# Refining a minibinder against a CBS domain-containing protein

The target was a CBS domain-containing protein from Propionispora.

Target sequence: MAVKKIMTSERVYTTVSVQRAERIAEECGVGLVLVEAEVKSGNKYMNDFEVAGPVGNVEKFLVRLKDVEVL

Starting binder: MSVEEKIARRRRHRRILREAIRLLERLAELDPEFGEDIVIGVPIDEDDTIRVFLYPEENGEEAFRELMRRRAAAAAQ

This is the structural model for those sequences.
């Protein structure tokens, strides 16, 4: 029996730059689309991304993204 | 809806999504034919949060990439 793969897509707000997020996405093997740049939230600007790929890779991407956000 | 409320909503949806994925994996273990040749989409909510489940057979990655290409083209409009 062939092992099935599960793909997912998710939306995420982050303060991480587009360039850095694209680098992380490439390293994790996921697709990344910028939905809206520099959305204001309080006194911060955030990027709204859609990330898509195998569920395990998307989870890695989200963990890496959070680690990079450290402020 | 505020950005903070959207963030919280997306976190809840992610949690639900993970549970749904576990269930689908269990169903596939019980019936090897479950989900074969089927792509399953998840409803898009009002705030543009998108959750898409694909249950690909061996060529499902190509079908998923095609979906993502269509999304990117639409966003560029």
């Amino acid at each position: 029996m062939a092992v099935k793969k599960i793909m997912t897509s998710e939306r995420v707000y982050t303060t991480v730059s587009v360039q850095r997020a694209e680098r992380i996405a490439e390293e994790c093997g996921v697709g990344l689309v910028l939905v809206e740049a520099e959305v204001k939230s309080g006194n911060k600007y955030m990027n709204d991304f859609e990330v898509a790929g195998p569920v395990g890779n998307v989870e890695k991407f989200l963990v890496r993204l959070k680690d990079v956000e450290v402020l | 809806m505020s950005v903070e409320e959207k963030i919280a909503r997306r976190r809840r949806h992610r949690r639900i999504l993970r549970e749904a994925i576990r269930l689908l994996e269990r169903l596939a273990e019980l019936d090897p034919e479950f989900g074969e040749d089927i792509v399953i989409g998840v409803p898009i909510d009002e705030d543009d949060t998108i959750r898409v489940f694909l249950y690909p057979e061996e060529n499902g990655e190509e079908a998923f990439r095609e979906l993502m290409r269509r999304r990117a083209a639409a966003a560029a409009q």

All structures and binding effects described here were predicted by computation, and none was measured experimentally.

## 1. F34L and P56A

With F34L and P56A, predicted affinity stayed level with that of the reference, meaning the best design so far, here the starting binder. Binder Phe34 had hydrogen-bonded through its backbone to target Lys4, whereas Leu34 and Ala56 only grazed that residue. Binder Glu61 lost its salt bridge to target Lys5, perhaps offset by a new one between binder Asp48 and target Arg11. Neither replacement was kept.

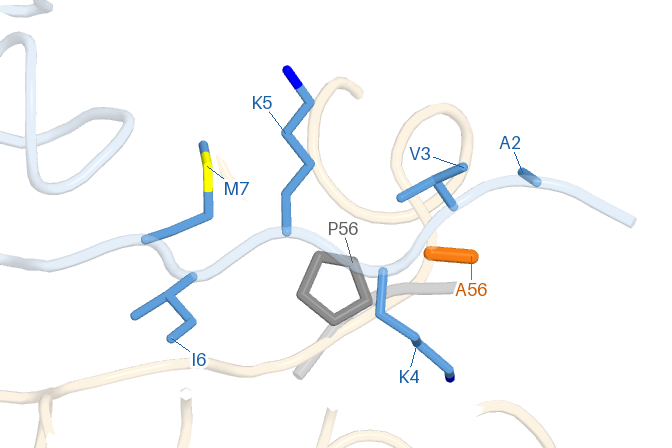
P56A beside target Val3 and Lys4, with the old side chain gray, the new one orange and target residues blue. Dashes in these pictures mark polar contacts in a single prediction; the text counts only contacts that most of the models share.

## 2. V3A, E33F, I50R and R51W

Upon V3A, E33F, I50R and R51W, the complex was predicted to form less readily, and the candidate was dropped. Binder Val3, on the first helix, had rested against target Tyr13 and Ser41, while the other positions made only glancing contact. Alanine may have covered the tyrosine poorly, or arginine may have unsettled the binder's second strand, but no reliable pose emerged to test either idea.

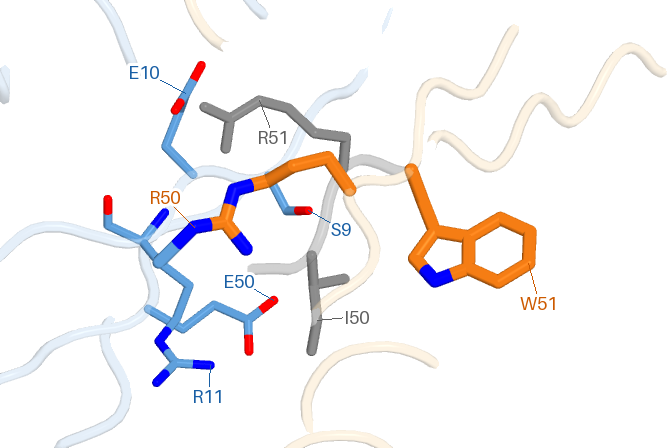
I50R and R51W with target Ser9, Glu10 and Arg11.

## 3. T49S and V52L

The T49S and V52L variant was predicted to associate about as readily as the reference, which remained in place. Both positions lay on the binder's second strand. Ser49 stayed at the fringe of the interface, while the longer Leu52 reached target Ile6. This hydrophobic contact brought no evident advantage, and binder Glu61 no longer lay against target Met7.

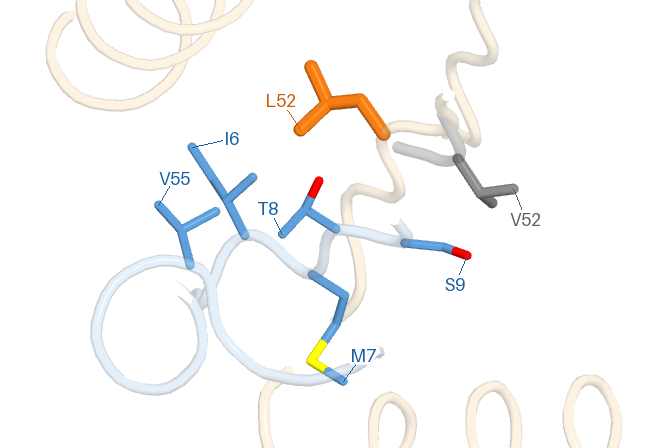
V52L with target Ile6, Met7 and Val55.

## 4. K6E and V52K

K6E with V52K was a predicted setback and was discarded. Binder Lys6 had lain against target Tyr13, and an aromatic face generally suits lysine better than glutamate. V52K also put a charge where the nonpolar valine and leucine had both been tolerated. Either could have been responsible, and the candidate's binding geometry was uncertain.

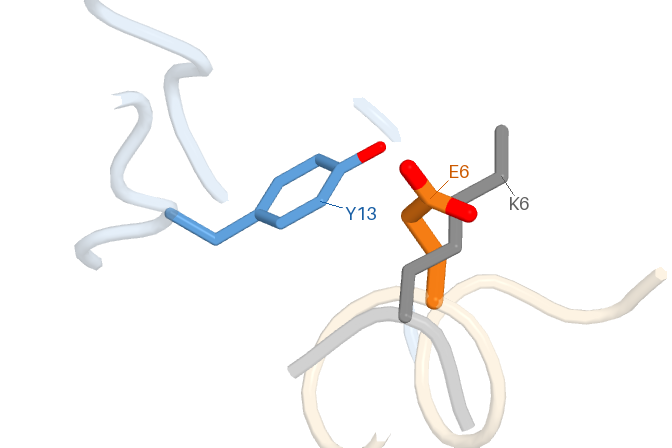
K6E with target Tyr13.

## 5. D48T and E61A

With D48T and E61A, predicted affinity fell, so the reference stood. Binder Asp48 had only brushed target Arg11, but Glu61, on the second helix, had paired with target Lys5 and leaned on Met7. Alanine lacked the charge and reach for that role. This explanation remained tentative, because the candidate could not be placed reliably and candidate 1 had lost the same contacts without a net penalty.

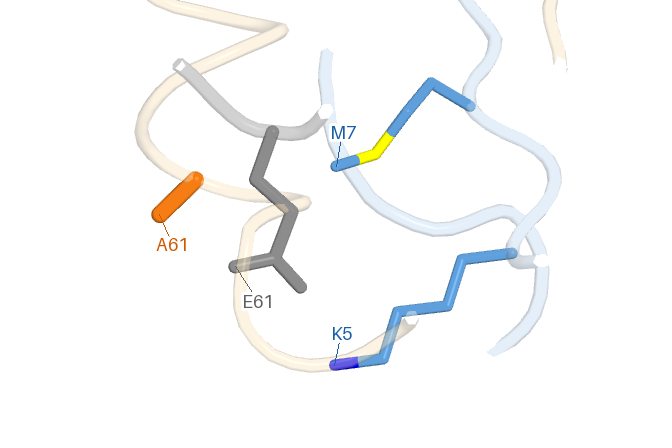
E61A overlaid on the earlier design's pose, with target Lys5 and Met7.

## 6. I7W, P56Y, E61L and F64Y

Upon I7W, P56Y, E61L and F64Y, the modelled complex formed less readily, and none was retained. Binder Ile7 had contacted target Tyr13, and binder Phe64 had nestled among target Met7, Thr8, Ala52 and Gly53. Larger side chains may have crowded these sites, while Leu61 could not form a salt bridge. Without a dependable pose, the cause stayed unresolved.

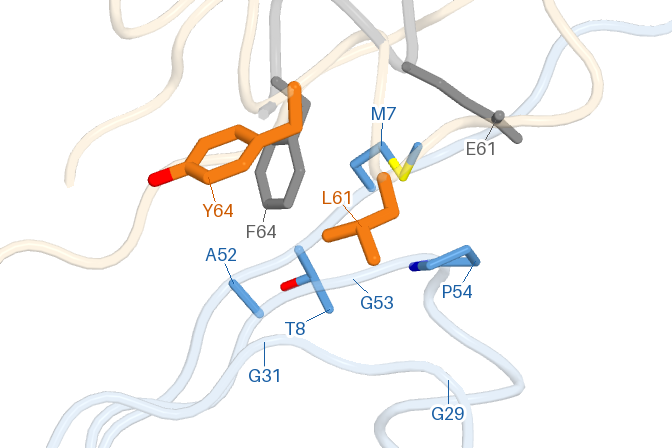
F64Y and E61L overlaid on the earlier design's pose, with target Met7, Thr8, Ala52 and Gly53.

## 7. F34D and P56Y

The F34D and P56Y variant was expected to associate about as readily as the reference and was not adopted. Binder Pro56 had made no lasting contact, whereas Tyr56 lay against target Lys4. The binder's loop, however, lost its backbone hydrogen bonds to that lysine from positions 32 and 34. One way of holding Lys4 had apparently been traded for another.

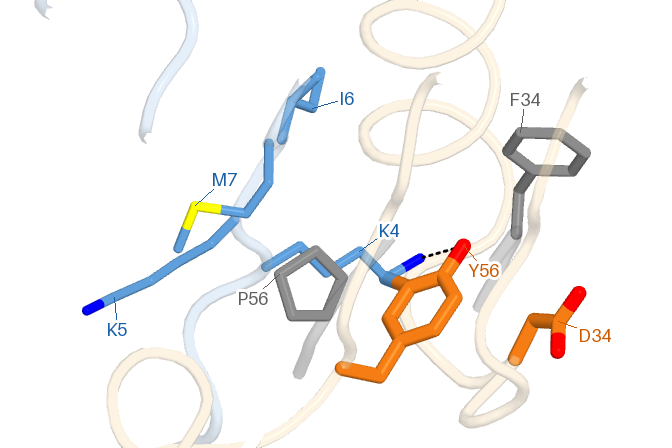
P56Y and F34D with target Lys4 through Met7.

## 8. V3I and E36Y

V3I with E36Y made little predicted difference, and the reference was unchanged. Binder Ile3 preserved the contacts with target Tyr13 and Ser41, and its extra carbon extended its reach to Val39. In the binder's loop, Tyr36 found no steady partner where glutamate had skimmed target Lys4.

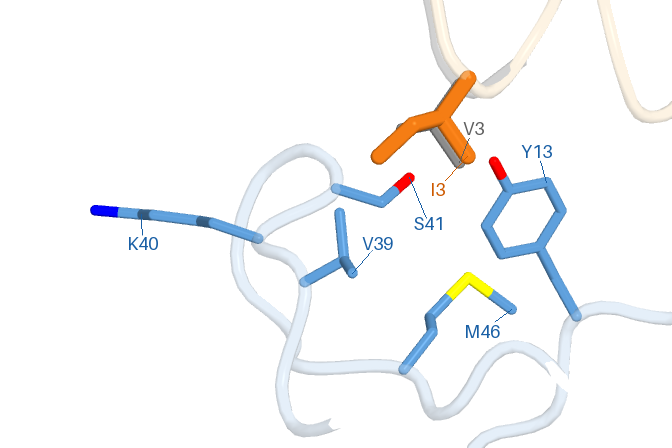
V3I with target Tyr13, Val39 and Ser41.

## 9. E4V, D48E, R51K and Y55W

With E4V, D48E, R51K and Y55W, computed affinity declined, and the candidate was set aside. The original binder residues had only lightly touched target Ser41, Arg11, Ser9 and Lys5, respectively. Those contacts did not explain the decline, and the new pose was too uncertain to interpret.

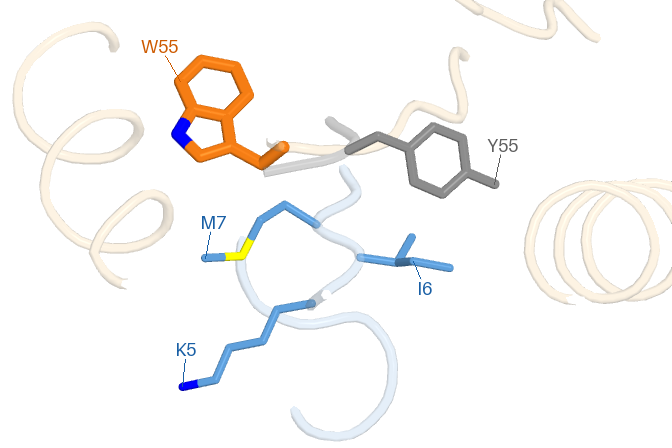
Y55W overlaid on the earlier design's pose, with target Lys5, Ile6 and Met7.

## 10. L17K and R65E

Upon L17K and R65E, the complex was predicted to form far more readily, and this candidate became the reference. On the binder's first helix, Leu17 had scarcely reached target Thr8. Lys17 hydrogen-bonded to the backbone of target Ser9 and formed a salt bridge with Glu10, polar partners that leucine could not satisfy. On the second helix, Glu65 settled against target Met7, where arginine had made no stable contact.

The pose also shifted. Binder Ile40 formed backbone hydrogen bonds with target Lys5 and Met7, and binder Val42 with Met7, as neighbouring strands do in a β-sheet. Binder Glu25 left target Ile6, and binder Pro32 lost its bond to Lys4. The strand pairing plausibly contributed much of the gain, but neither replacement was tested alone.

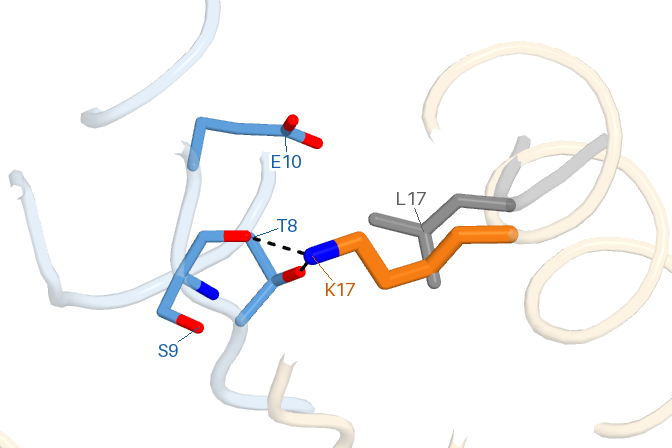
L17K with target Thr8, Ser9 and Glu10.

## 11. I38V, P43S, D48G and L67A

The variant carrying I38V, P43S, D48G and L67A was predicted to associate more readily than the reference and took its place. None of these positions made substantial target contact before or after. Elsewhere, binder Glu46 gained a salt bridge with target Arg11, and binder Arg71 a hydrogen bond to target Ser9. The smaller residues may together have let the binder adjust its fit.

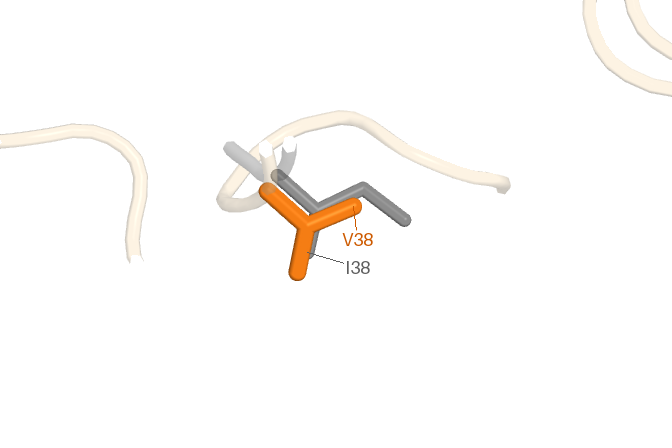
I38V, with no target residue near enough to be drawn.

## 12. A28G and R69K

A28G with R69K was roughly neutral in the prediction and was not carried forward. Removing the methyl group at binder position 28 reduced its contact with target Lys4, while binder Lys69 rested on target Val33 as arginine had. Neither the methyl nor the guanidinium group appeared essential.

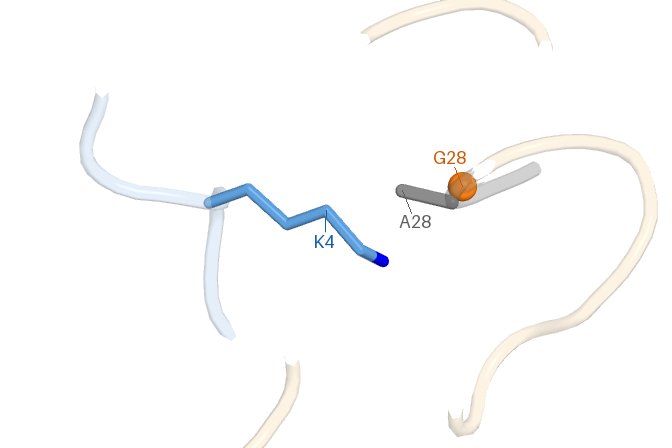
A28G with target Lys4.

## 13. R10W and P32N

With R10W and P32N, predicted affinity dropped sharply, and both were rejected. Binder Arg10, despite sitting near the like charge of target Arg11, had packed against Arg11 and Tyr13 and formed a salt bridge with target Asp48. Trp10 kept only the Arg11 contact, and binder Lys6 also left Tyr13. These losses probably outweighed the new contacts of binder Asn32 with target Met1, although the replacements were not separated.

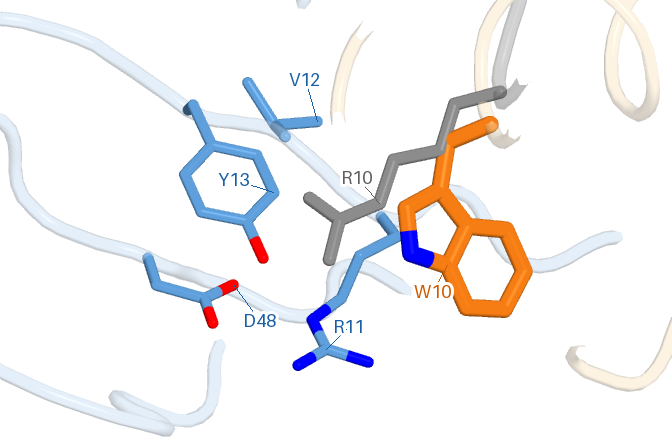
R10W with target Arg11, Tyr13 and Asp48.

## 14. R10H and I40V

Upon R10H and I40V, the complex was expected to form less readily, and the reference was retained. Binder His10 still contacted target Arg11 and Tyr13 but, being shorter and mostly uncharged, made no salt bridge to target Asp48. Binder Val40 preserved the backbone pairing. The missing bridge was therefore a plausible cause, though a cost from valine could not be excluded.

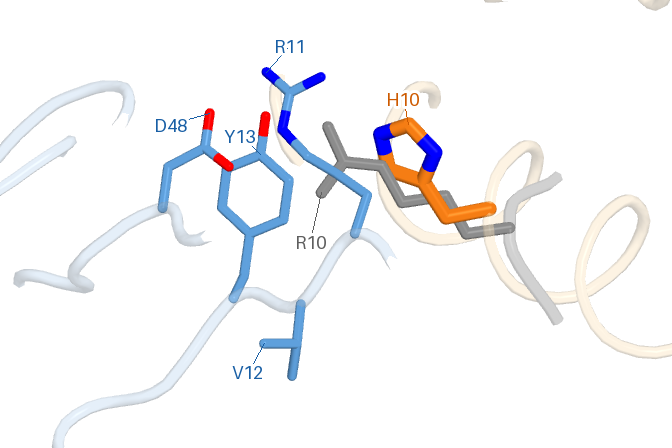
R10H with target Arg11, Tyr13 and Asp48.

## 15. I40V and F64W

The I40V and F64W variant was predicted to associate less readily than the reference and was dropped. Binder Phe64 had fitted against target Met7, Thr8, Ser9 and Ala52. Trp64 added a hydrogen bond to the Thr8 backbone but gave up Ser9 and Ala52, and binder Glu46 lost its bridge to target Arg11. The larger ring may have fitted poorly. Val40 again kept its backbone bonds, yet remained a suspect shared with candidate 14.

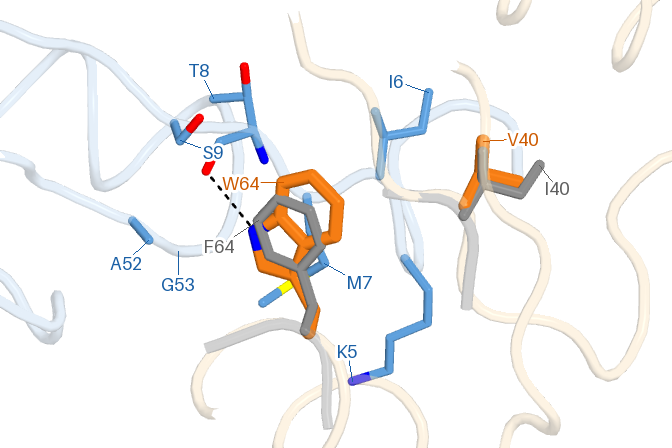
F64W and I40V with target Lys5 through Ser9 and Ala52.

## 16. E4Q, R14K, G41E and E61M

Together, E4Q, R14K, G41E and E61M were a computed step backward and were not kept. Binder Gln4 maintained the hydrogen bond to target Ser41, and binder position 41 remained peripheral. Lys14 still touched target Glu10 but lacked the salt bridge made by arginine, while Met61 kept target Met7 and lost the bridge to Lys5. The lost ion pairs offered a likely explanation, and conserving charge at position 14 had not conserved the interaction.

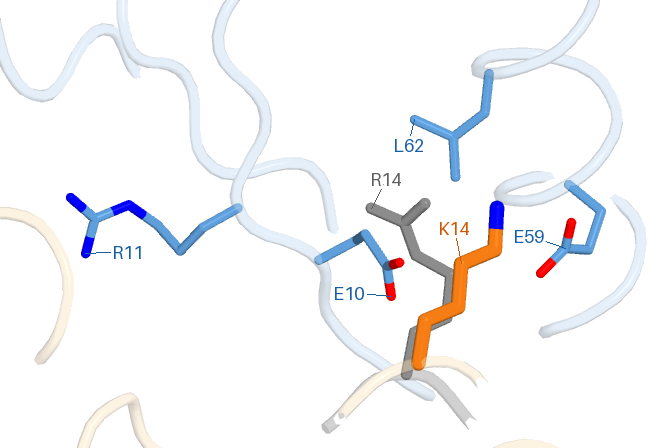
R14K with target Glu10, Arg11, Glu59 and Leu62.

## 17. R10Y and F34Y

With R10Y and F34Y, modelled affinity went down, leaving the reference in place. Binder Tyr10 lay against target Arg11 and Tyr13 and hydrogen-bonded to Arg11, but like tryptophan and histidine it made no salt bridge with target Asp48. Binder Tyr34 also lost the backbone bond to target Lys4, so both replacements may have contributed.

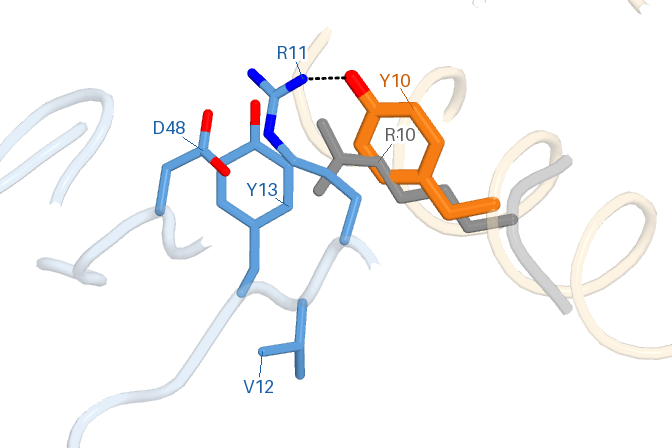
R10Y with target Arg11, Tyr13 and Asp48.

## 18. V3K and E36P

Upon V3K and E36P, the complex was predicted to form less readily, and the pair was discarded. Binder Lys3 contacted target Tyr13, Val39 and Ser41, as isoleucine had in candidate 8. With Pro36 present, binder Asp31 and Phe34 formed backbone bonds to target Met1, while binder Ile21 left target Val55 and the second helix lost packing on Ala52. Proline may have redirected the loop at the expense of the overall fit.

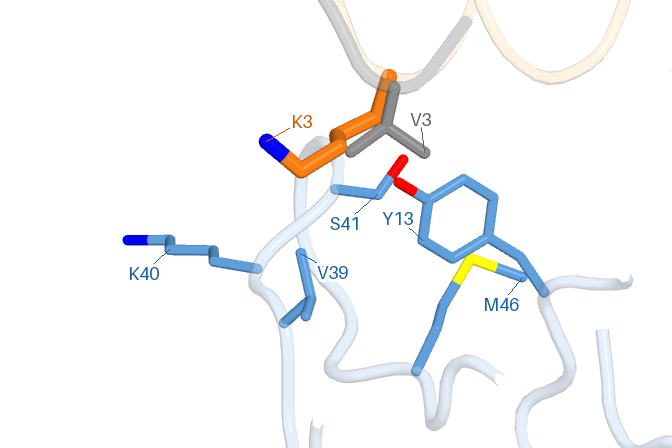
V3K with target Tyr13, Val39 and Ser41.

## 19. G35A and A73E

The G35A and A73E variant was predicted to associate more readily and became the reference. Binder Gly35 had only grazed target Lys4, whereas Ala35 hydrogen-bonded to it through the backbone, as did binder Val38. Binder Ile40 gained packing against target Lys4 and Ile6 but lost its backbone bond to Lys5, and binder Phe64 left target Ala52. Alanine may have steadied the loop, although Glu73, which merely brushed target Val33, could also have contributed.

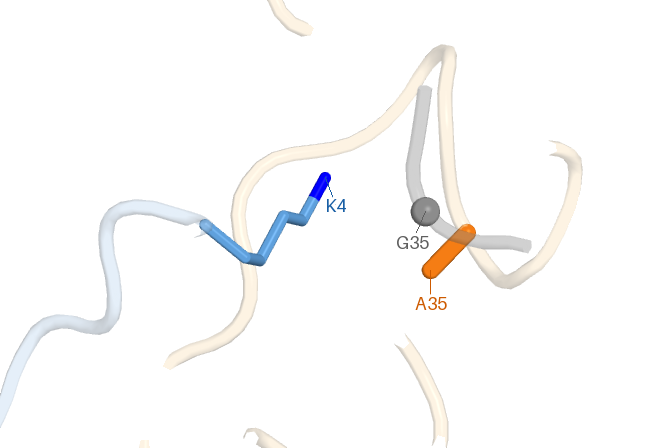
G35A with target Lys4.

## The resulting design

Candidate 19 was the best overall, with a confidently modelled interface and far better predicted binding than the starting design. It carried L17K, G35A, I38V, P43S, D48G, R65E, L67A and A73E.

Final binder: MSVEEKIARRRRHRRIKREAIRLLERLAELDPEFAEDVVIGVSIDEDGTIRVFLYPEENGEEAFEEAMRRRAEAAAQ

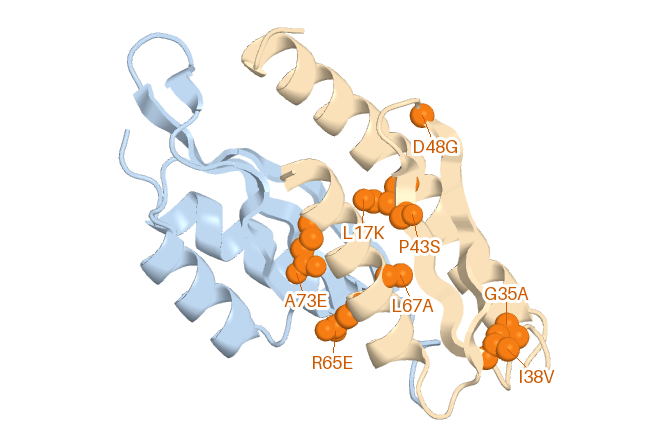
The final complex, with the target pale blue, the binder pale orange and side chains that differ from the start as orange spheres.

## What this target wanted from a binder

The predictions favored a binder that followed the target from Lys4 to Tyr13. At the centre, binder Ile40 and Val42 paired backbone to backbone with target Met7, while the backbones of Ala35 and Val38 held target Lys4.

Along the first helix, they favored long, positively charged side chains: Arg10 for target Asp48, and Arg14 and Lys17 for target Glu10. Binder Val3, Lys6 and Ile7 covered target Tyr13, and the nonpolar Ile21 met target Ile6 and Val55. On the second helix, Phe64 and Met68 supplied hydrophobic packing against target Met7 through Ser9 and Ala52, with Glu65 alongside Met7. Binder Glu46, Glu61 and Arg71 complemented the charges of target Arg11, Lys5 and Glu50, respectively.

The predictions disfavored candidates that put an aromatic ring at binder position 10, enlarged Phe64 or removed the charge of Glu61, although each such change came with others. Extra packing from positions 3, 52 or 56 brought no net benefit. The favored candidates preserved the existing salt bridges while adding hydrogen bonds along the target's exposed strand and the loop preceding it.